# Mutant by mutant: a minibinder against a DUF1273 domain-containing protein

The target is a DUF1273 domain-containing protein from Oscillospiraceae.

Target sequence: MTDKFTVSLFGHRIIEDAQPVEQKLYELLRIIIQGNREVEFLVGRNGEFDLMVASVVRRLKKEIYSENVFLTLVLPYETAELRNNIESFENYYDSIEICEACAEQNFKSAFTARNRDMVDRSDLVIVYVKNNSGGAYQTLRYAEKNEKKIVNLYHTREYL

Starting minibinder: MSLDQVRRHALVLGELAGDPPSPEAVEELKEQLAALFEAMGVDRETIDRAFDEARREMEAARQ

Predicted structure:
Amino acid sequence: MTDKFTVSLFGHRIIEDAQPVEQKLYELLRIIIQGNREVEFLVGRNGEFDLMVASVVRRLKKEIYSENVFLTLVLPYETAELRNNIESFENYYDSIEICEACAEQNFKSAFTARNRDMVDRSDLVIVYVKNNSGGAYQTLRYAEKNEKKIVNLYHTREYL
Amino acid sequence: MSLDQVRRHALVLGELAGDPPSPEAVEELKEQLAALFEAMGVDRETIDRAFDEARREMEAARQ
Repeated sequence: MTDKFTVSLFGHRIIEDAQPVEQKLYELLRIIIQGNREVEFLVGRNGEFDLMVASVVRRLKKEIYSENVFLTLVLPYETAELRNNIESFENYYDSIEICEACAEQNFKSAFTARNRDMVDRSDLVIVYVKNNSGGAYQTLRYAEKNEKKIVNLYHTREYL
Repeated sequence: MSLDQVRRHALVLGELAGDPPSPEAVEELKEQLAALFEAMGVDRETIDRAFDEARREMEAARQ
């Protein structure tokens, strides 16, 4: 049994209005960090949301000066980007995981397996899902089916 | 986590929901806060009270 609070985060590859999303993400993650003895954030590297998550976690680690916050990159296989930039990645992320079982599958199935593994390990799932399609949406549906606690950062806009 | 801590967090998140937030934004925030704080082990009664107190505080500040 572990005292670690684990959060997985998934979102669309493109964020059209990033600043409000980033502000809300920052406050949510700050609350999580301050409310738990040890926190691990599981994130991919598949688009703008994933990069935003990593950036926000790193900023919070500096501001709170916490040694109990871990940013973990989870990949379905070793990518060329990782191979060519290993030192930079090891300085940027606290841990890098490669899902070997995911790598036994074809390319598309590998990302689905990676996402489901992350959800299964999580106490909370945070998503940015605007569209009812795509990998992040499918992961949201999986998390819902498995009765995970979920926060979706996409908010309803006012109609004119 | 205490009621006061939850209330203060709700106030910060509420400022991000708009000025004034729409009724829909308020309900989304309430759902998000419940999911977040329940995941962190806070009982639902504390969450509901903290949200109600935060909502009243925000409304009073806008007068």

Every structure and every effect on binding described here comes from computation, not from an experiment.

## I47->V

The first mutant changed the starting design, which was the incumbent, meaning the best design so far. I47 sits on the binder's helix 3 and had no lasting contact with the target. With I47->V, the association of this binder with the target seems to hold, as far as the prediction goes. V47 did not reach the target either. A few contacts shifted elsewhere, but trading one greasy side chain for a slightly smaller one away from the interface probably matters little. The incumbent stayed as it was.

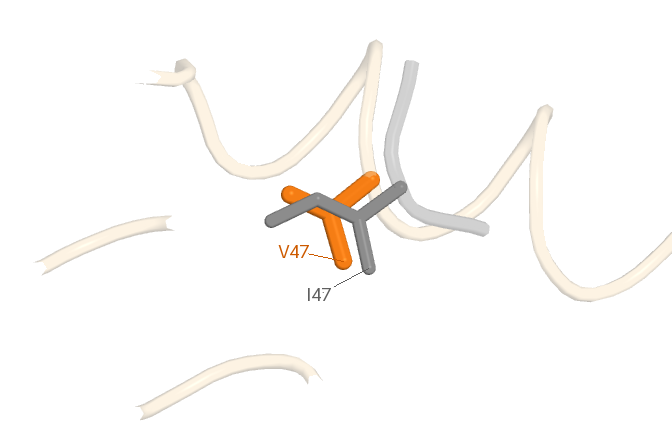
Close-up of I47->V, with the old side chain in gray and the new one in orange; target residues are drawn in blue, but none is close enough to appear here. Dashes in these pictures mark polar contacts in a single prediction; the description keeps to bonds found in a majority of the models.

## P20->I

P20 lies in a loop of the binder and made no steady contact with the target. Against the incumbent, P20->I is predicted to leave a poorer binder. I20 came only marginally close to the target's Y159. Meanwhile the binder's Q32, on helix 2, lost its hydrogen bond to the target's K24 and its packing against V151. Proline is unusually rigid, so replacing it may have let the loop shift and disturb its neighbors. The substitution was dropped.

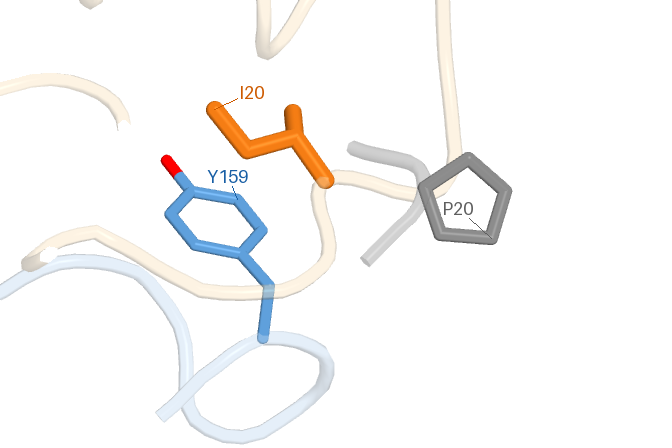
Close-up of P20->I beside the target's Y159, with the old binder laid onto the new pose.

## Q32->T

In the incumbent, Q32 on helix 2 made hydrogen bonds to the target's K24 and to the backbone of N152, and packed against V151. Applied to this binder, Q32->T is predicted to be neutral for binding the target. T32 made neither hydrogen bond, but it packed against the target's L28 and V151. The shorter side chain still offers a methyl group, and that greasy contact may have offset the lost polar ones. The incumbent kept Q32.

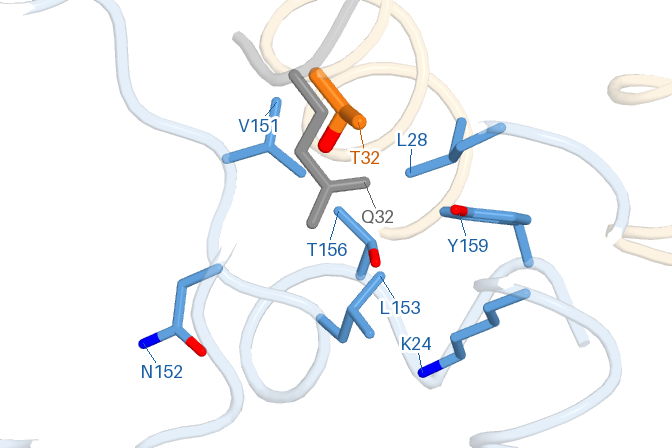
Close-up of Q32->T with the target's K24, L28, V151, N152, L153, T156 and Y159.

## A10->V/E15->K

Both residues are on helix 1, and neither A10 nor E15 had a steady contact with the target. With A10->V/E15->K, the association of this binder with the target seems to improve, according to the model. Yet V10 and K15 did not touch the target, and two contacts elsewhere disappeared: Q32 with V151, and the binder's F37 with the target's I31. The contacts therefore don't explain the gain, and since the substitutions came together, neither can be credited alone. Both were carried forward into a new incumbent.

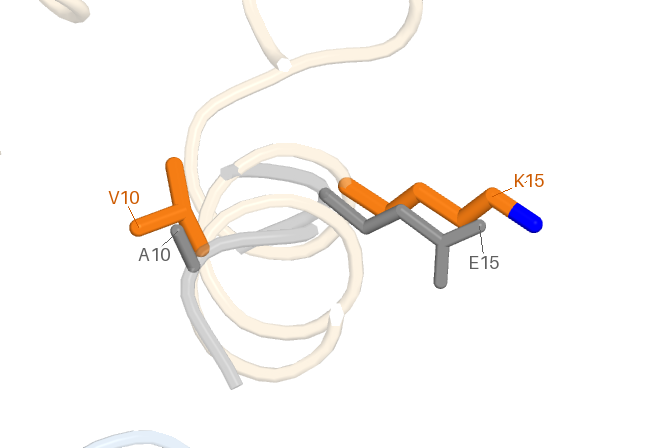
Close-up of A10->V/E15->K; no target residue is close enough to be drawn.

## E53->R

E53 is on helix 3, with no steady contact to the target. Against the incumbent, E53->R is predicted to leave an unchanged binder. R53 made no steady contact either. Even a full reversal of charge seems to count for little at this position, presumably because the target is not within reach. E53 stayed.

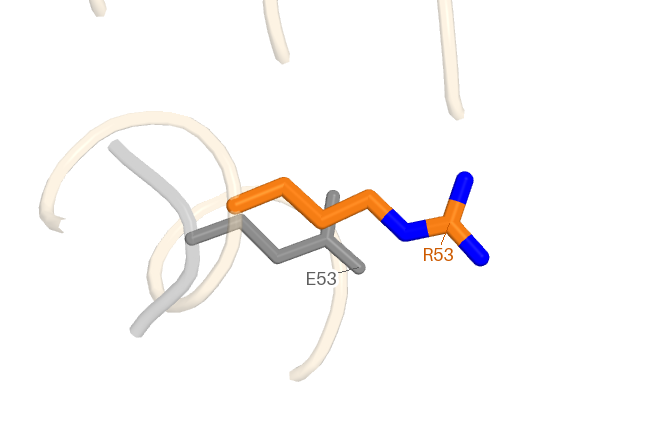
Close-up of E53->R; no target residue is close enough to be drawn.

## L33->A

L33, on helix 2, only grazed the target's L28. Applied to this binder, L33->A is predicted to be beneficial for binding the target. A33 itself touched nothing on the target, but its neighbors did more: L16 packed against K24, Q32 against V151 and F37 against I31, while L13 lost its contact with the target's E27. A smaller side chain here may give those neighbors room to settle. L33->A joined the incumbent.

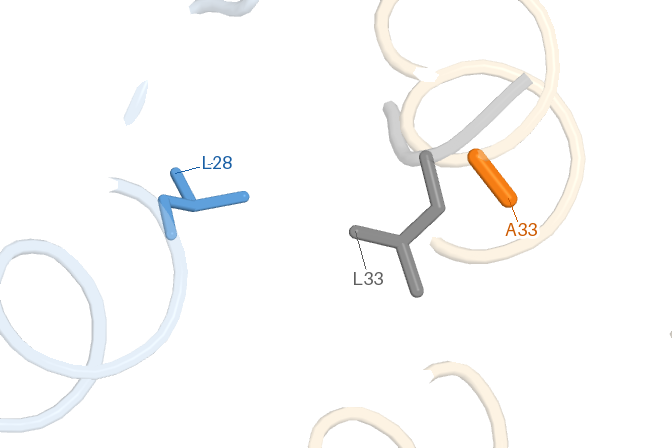
Close-up of L33->A beside the target's L28.

## A39->Y

A39 on helix 2 packed against the target's F5, L124 and K149. With A39->Y, the association of this binder with the target seems to deteriorate, and the predicted loss is large. The model could no longer place the mutant on the target with any confidence, so no new contacts can be read. The likely problem is bulk: a small methyl group had fitted closely where a large aromatic ring now had to go. A39 was kept.

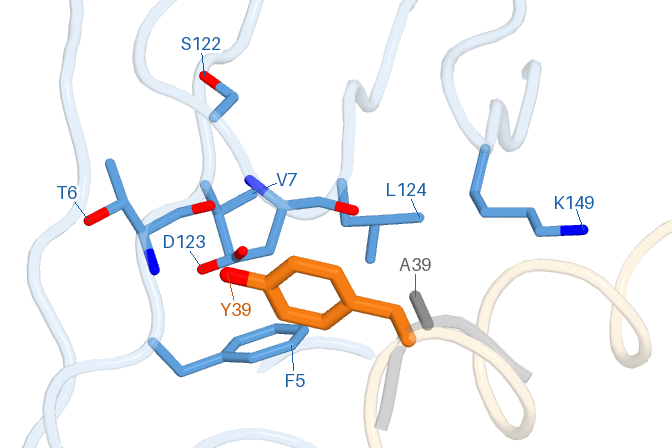
Close-up of A39->Y with the target's F5, T6, V7, S122, D123, L124 and K149, the mutant laid onto the earlier design's pose.

## E28->L/A39->G

Here the binder's E28, which hydrogen-bonded to the target's H155 and packed against it, changed together with A39, still in contact with F5, L124 and K149. Against the incumbent, E28->L/A39->G is predicted to leave a much poorer binder. Again the model gave no trustworthy placement. Leucine cannot make the hydrogen bond that glutamate made, and glycine lacks alanine's methyl group; either loss could contribute, and this mutant cannot separate them. Neither substitution was kept.

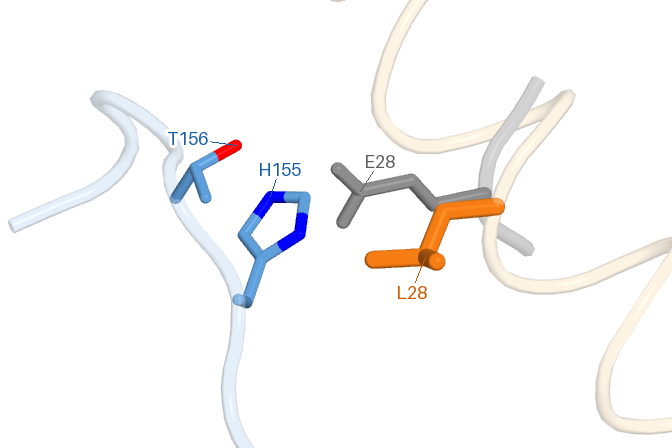
Close-up of E28->L beside the target's H155 and T156, the mutant laid onto the earlier design's pose.

## G14->L

G14 is in helix 1 and had no steady contact with the target. Applied to this binder, G14->L is predicted to be beneficial for binding the target. L14 made no steady contact either, and the rest of the interface looked the same, so the contacts don't account for the gain. One possibility is that leucine, which suits a helix better than flexible glycine, steadies the binder itself. G14->L was carried forward.

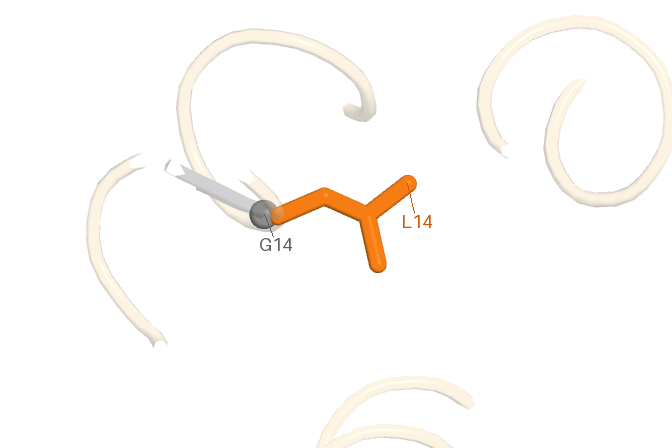
Close-up of G14->L; no target residue is close enough to be drawn.

## D4->E

D4, near the start of helix 1, did not touch the target steadily. With D4->E, the association of this binder with the target seems to hold, again by prediction. E4 also stayed clear of the target, though the binder's E24 picked up a contact with R157. The substitution keeps the negative charge and adds only a little length, a mild change away from the interface. D4 remained.

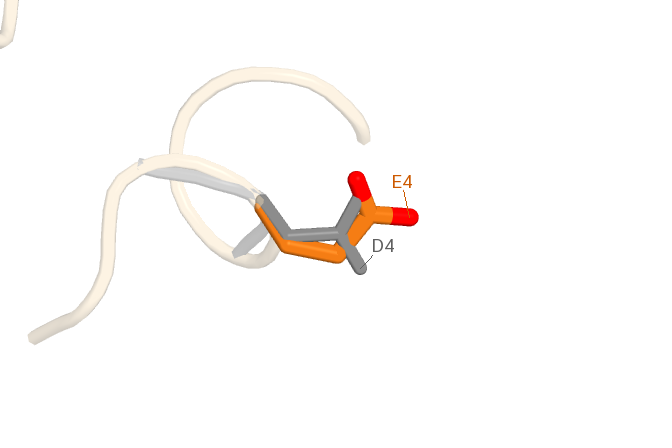
Close-up of D4->E; no target residue is close enough to be drawn.

## E38->D

The binder's E38, on helix 2, formed a salt bridge with the target's K149. Against the incumbent, E38->D is predicted to leave a poorer binder. D38 kept the salt bridge and packed against K149 as well, but E28 lost its hydrogen bond to H155 and A39 its contact with F5. Aspartate carries the same charge on a shorter side chain, so holding on to K149 may have cost the neighbors their fit. E38 stayed.

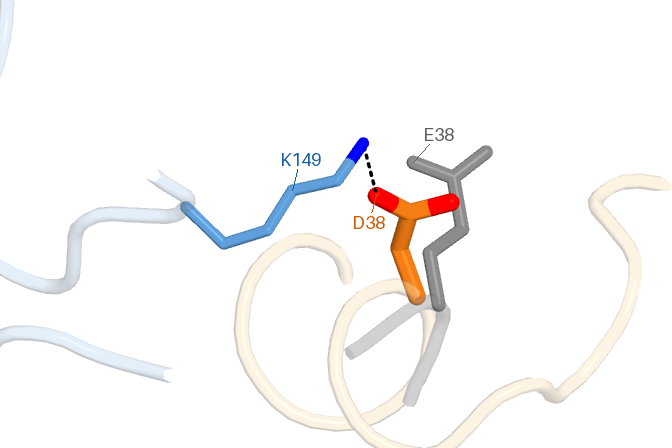
Close-up of E38->D beside the target's K149.

## L36->F/F37->W

These neighbors on helix 2 both met greasy target residues: L36 packed against I31 and I32, and F37 against I31. Applied to this binder, L36->F/F37->W is predicted to be strongly detrimental to binding the target. The model lost its confident placement, leaving no new contacts to interpret. Both new side chains are greasy but larger, so crowding is a reasonable guess, though the blame cannot be divided between them. The incumbent kept L36 and F37.

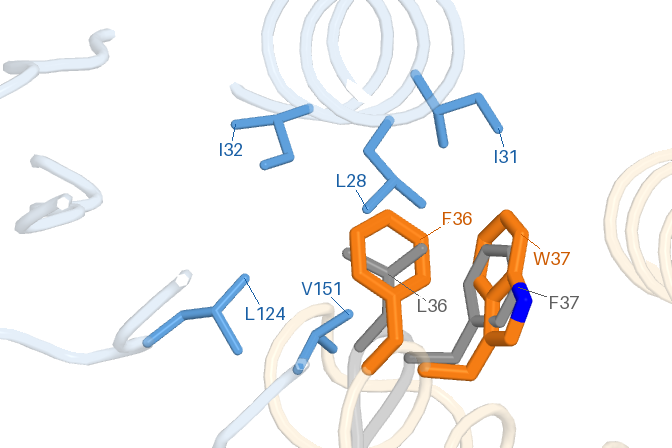
Close-up of L36->F/F37->W with the target's L28, I31, I32, L124 and V151.

## V12->W

V12, on helix 1, packed against the target's E27. With V12->W, the association of this binder with the target seems to deteriorate, by a wide predicted margin. W12 still packed against E27, but other contacts went: L16 with Q23, Q32 with K24, and M40 with I31. The much larger side chain probably pushed its surroundings out of place. V12 was retained.

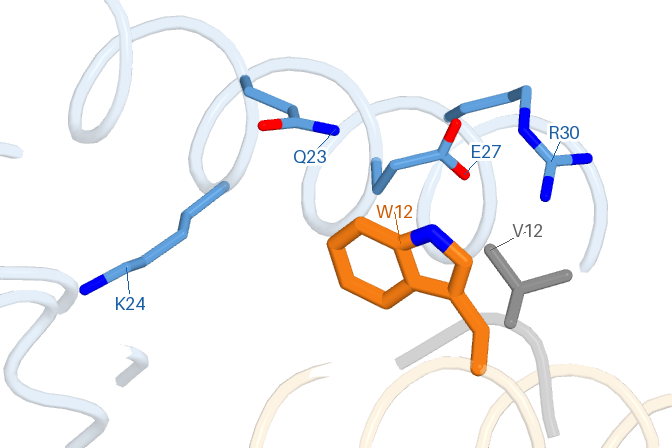
Close-up of V12->W with the target's Q23, K24, E27 and R30.

## M40->N

M40, on helix 2, packed against the target's F5, I31, I32 and G35. Against the incumbent, M40->N is predicted to leave a far poorer binder. The mutant had no reliable placement on the target. Asparagine is shorter and polar, a poor substitute for methionine among such greasy residues. M40 stayed.

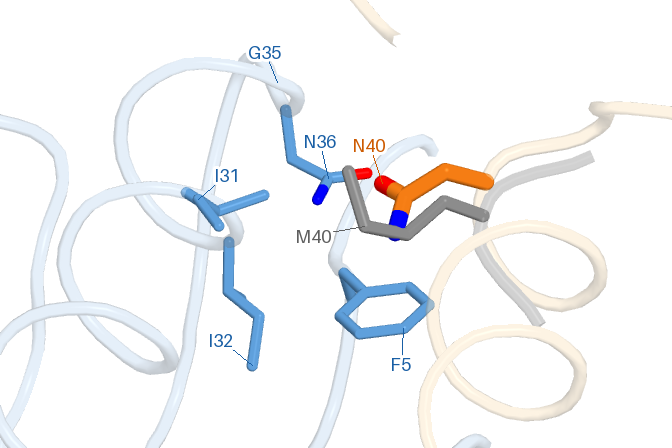
Close-up of M40->N with the target's F5, I31, I32, G35 and N36, the mutant laid onto the earlier design's pose.

## A25->I/A39->G

A25, on helix 2, came only marginally near the target's Y159, while A39 packed against F5, L124 and K149. Applied to this binder, A25->I/A39->G is predicted to be severely detrimental to binding the target. The binder settled in a different pose, where I25 had no steady contact and G39 merely brushed the target's S88. Losing alanine's methyl group may have weakened the original fit, but A25->I could share the blame. Both alanines were kept.

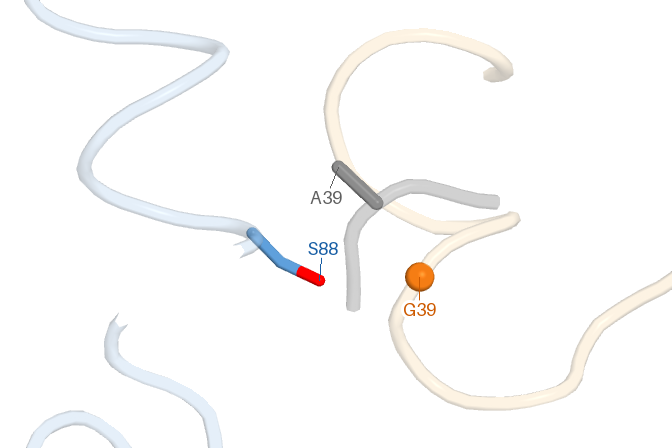
Close-up of A39->G beside the target's S88, with the old binder laid onto the new pose.

## F37->M

F37 packed against the target's I31. With F37->M, the association of this binder with the target seems to deteriorate, and the predicted drop is large. M37 was left with only a glancing contact to I31. Methionine is greasy too, but it lacks the broad aromatic ring, which probably covered I31 better. F37 stayed.

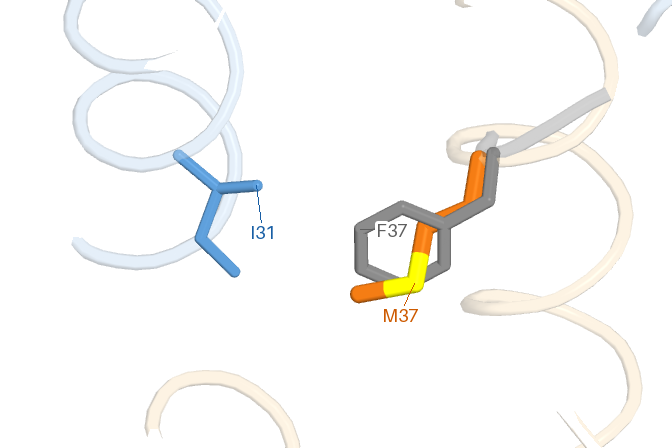
Close-up of F37->M beside the target's I31.

## The final design

The overall best was the design carrying A10->V, E15->K, L33->A and G14->L, predicted to bind far better than the starting one.

Final minibinder: MSLDQVRRHVLVLLKLAGDPPSPEAVEELKEQAAALFEAMGVDRETIDRAFDEARREMEAARQ

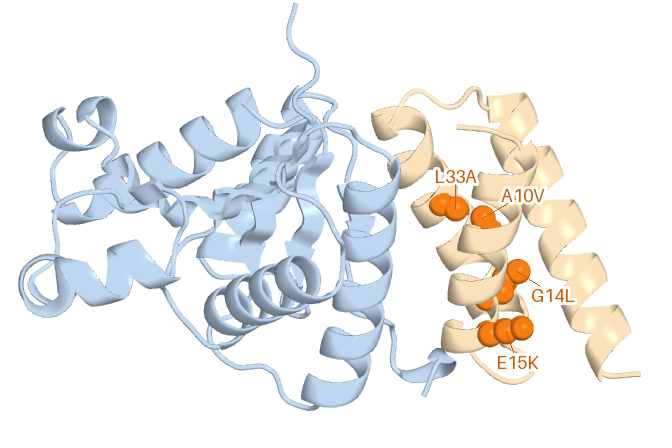
The whole final complex, target in pale blue and binder in pale orange, with the side chains that differ from the start as orange spheres.

## What this target wants from a binder

The predictions favor a binder whose helix 2 carries most of the interface. Around the target's F5, I31 and I32 they favor greasy side chains of the right shape: methionine at 40, phenylalanine at 37 and, less certainly, leucine at 36, which was only changed alongside 37. Position 39 wants something small. Tyrosine failed there by itself, while glycine failed only in company, so alanine looks best but glycine's own effect is unproven.

Near the target's K149, a negative charge at 38 is favored, with glutamate's length preferred over aspartate's. The glutamate at 28 hydrogen-bonds to H155, but its worth was never tested alone. At 32, glutamine's hydrogen bonds look replaceable, since threonine did about as well.

On helix 1, valine at 12 suits the space beside the target's E27, and tryptophan is best avoided. H9, L13 and L16 also pack against the target there, but were never varied.

Finally, the predicted gains all came from residues with little or no contact with the target: leucine at 14, alanine at 33, and valine at 10 with lysine at 15 as a pair. Distance from the target is no guarantee of safety, though, as replacing the loop proline at 20 showed.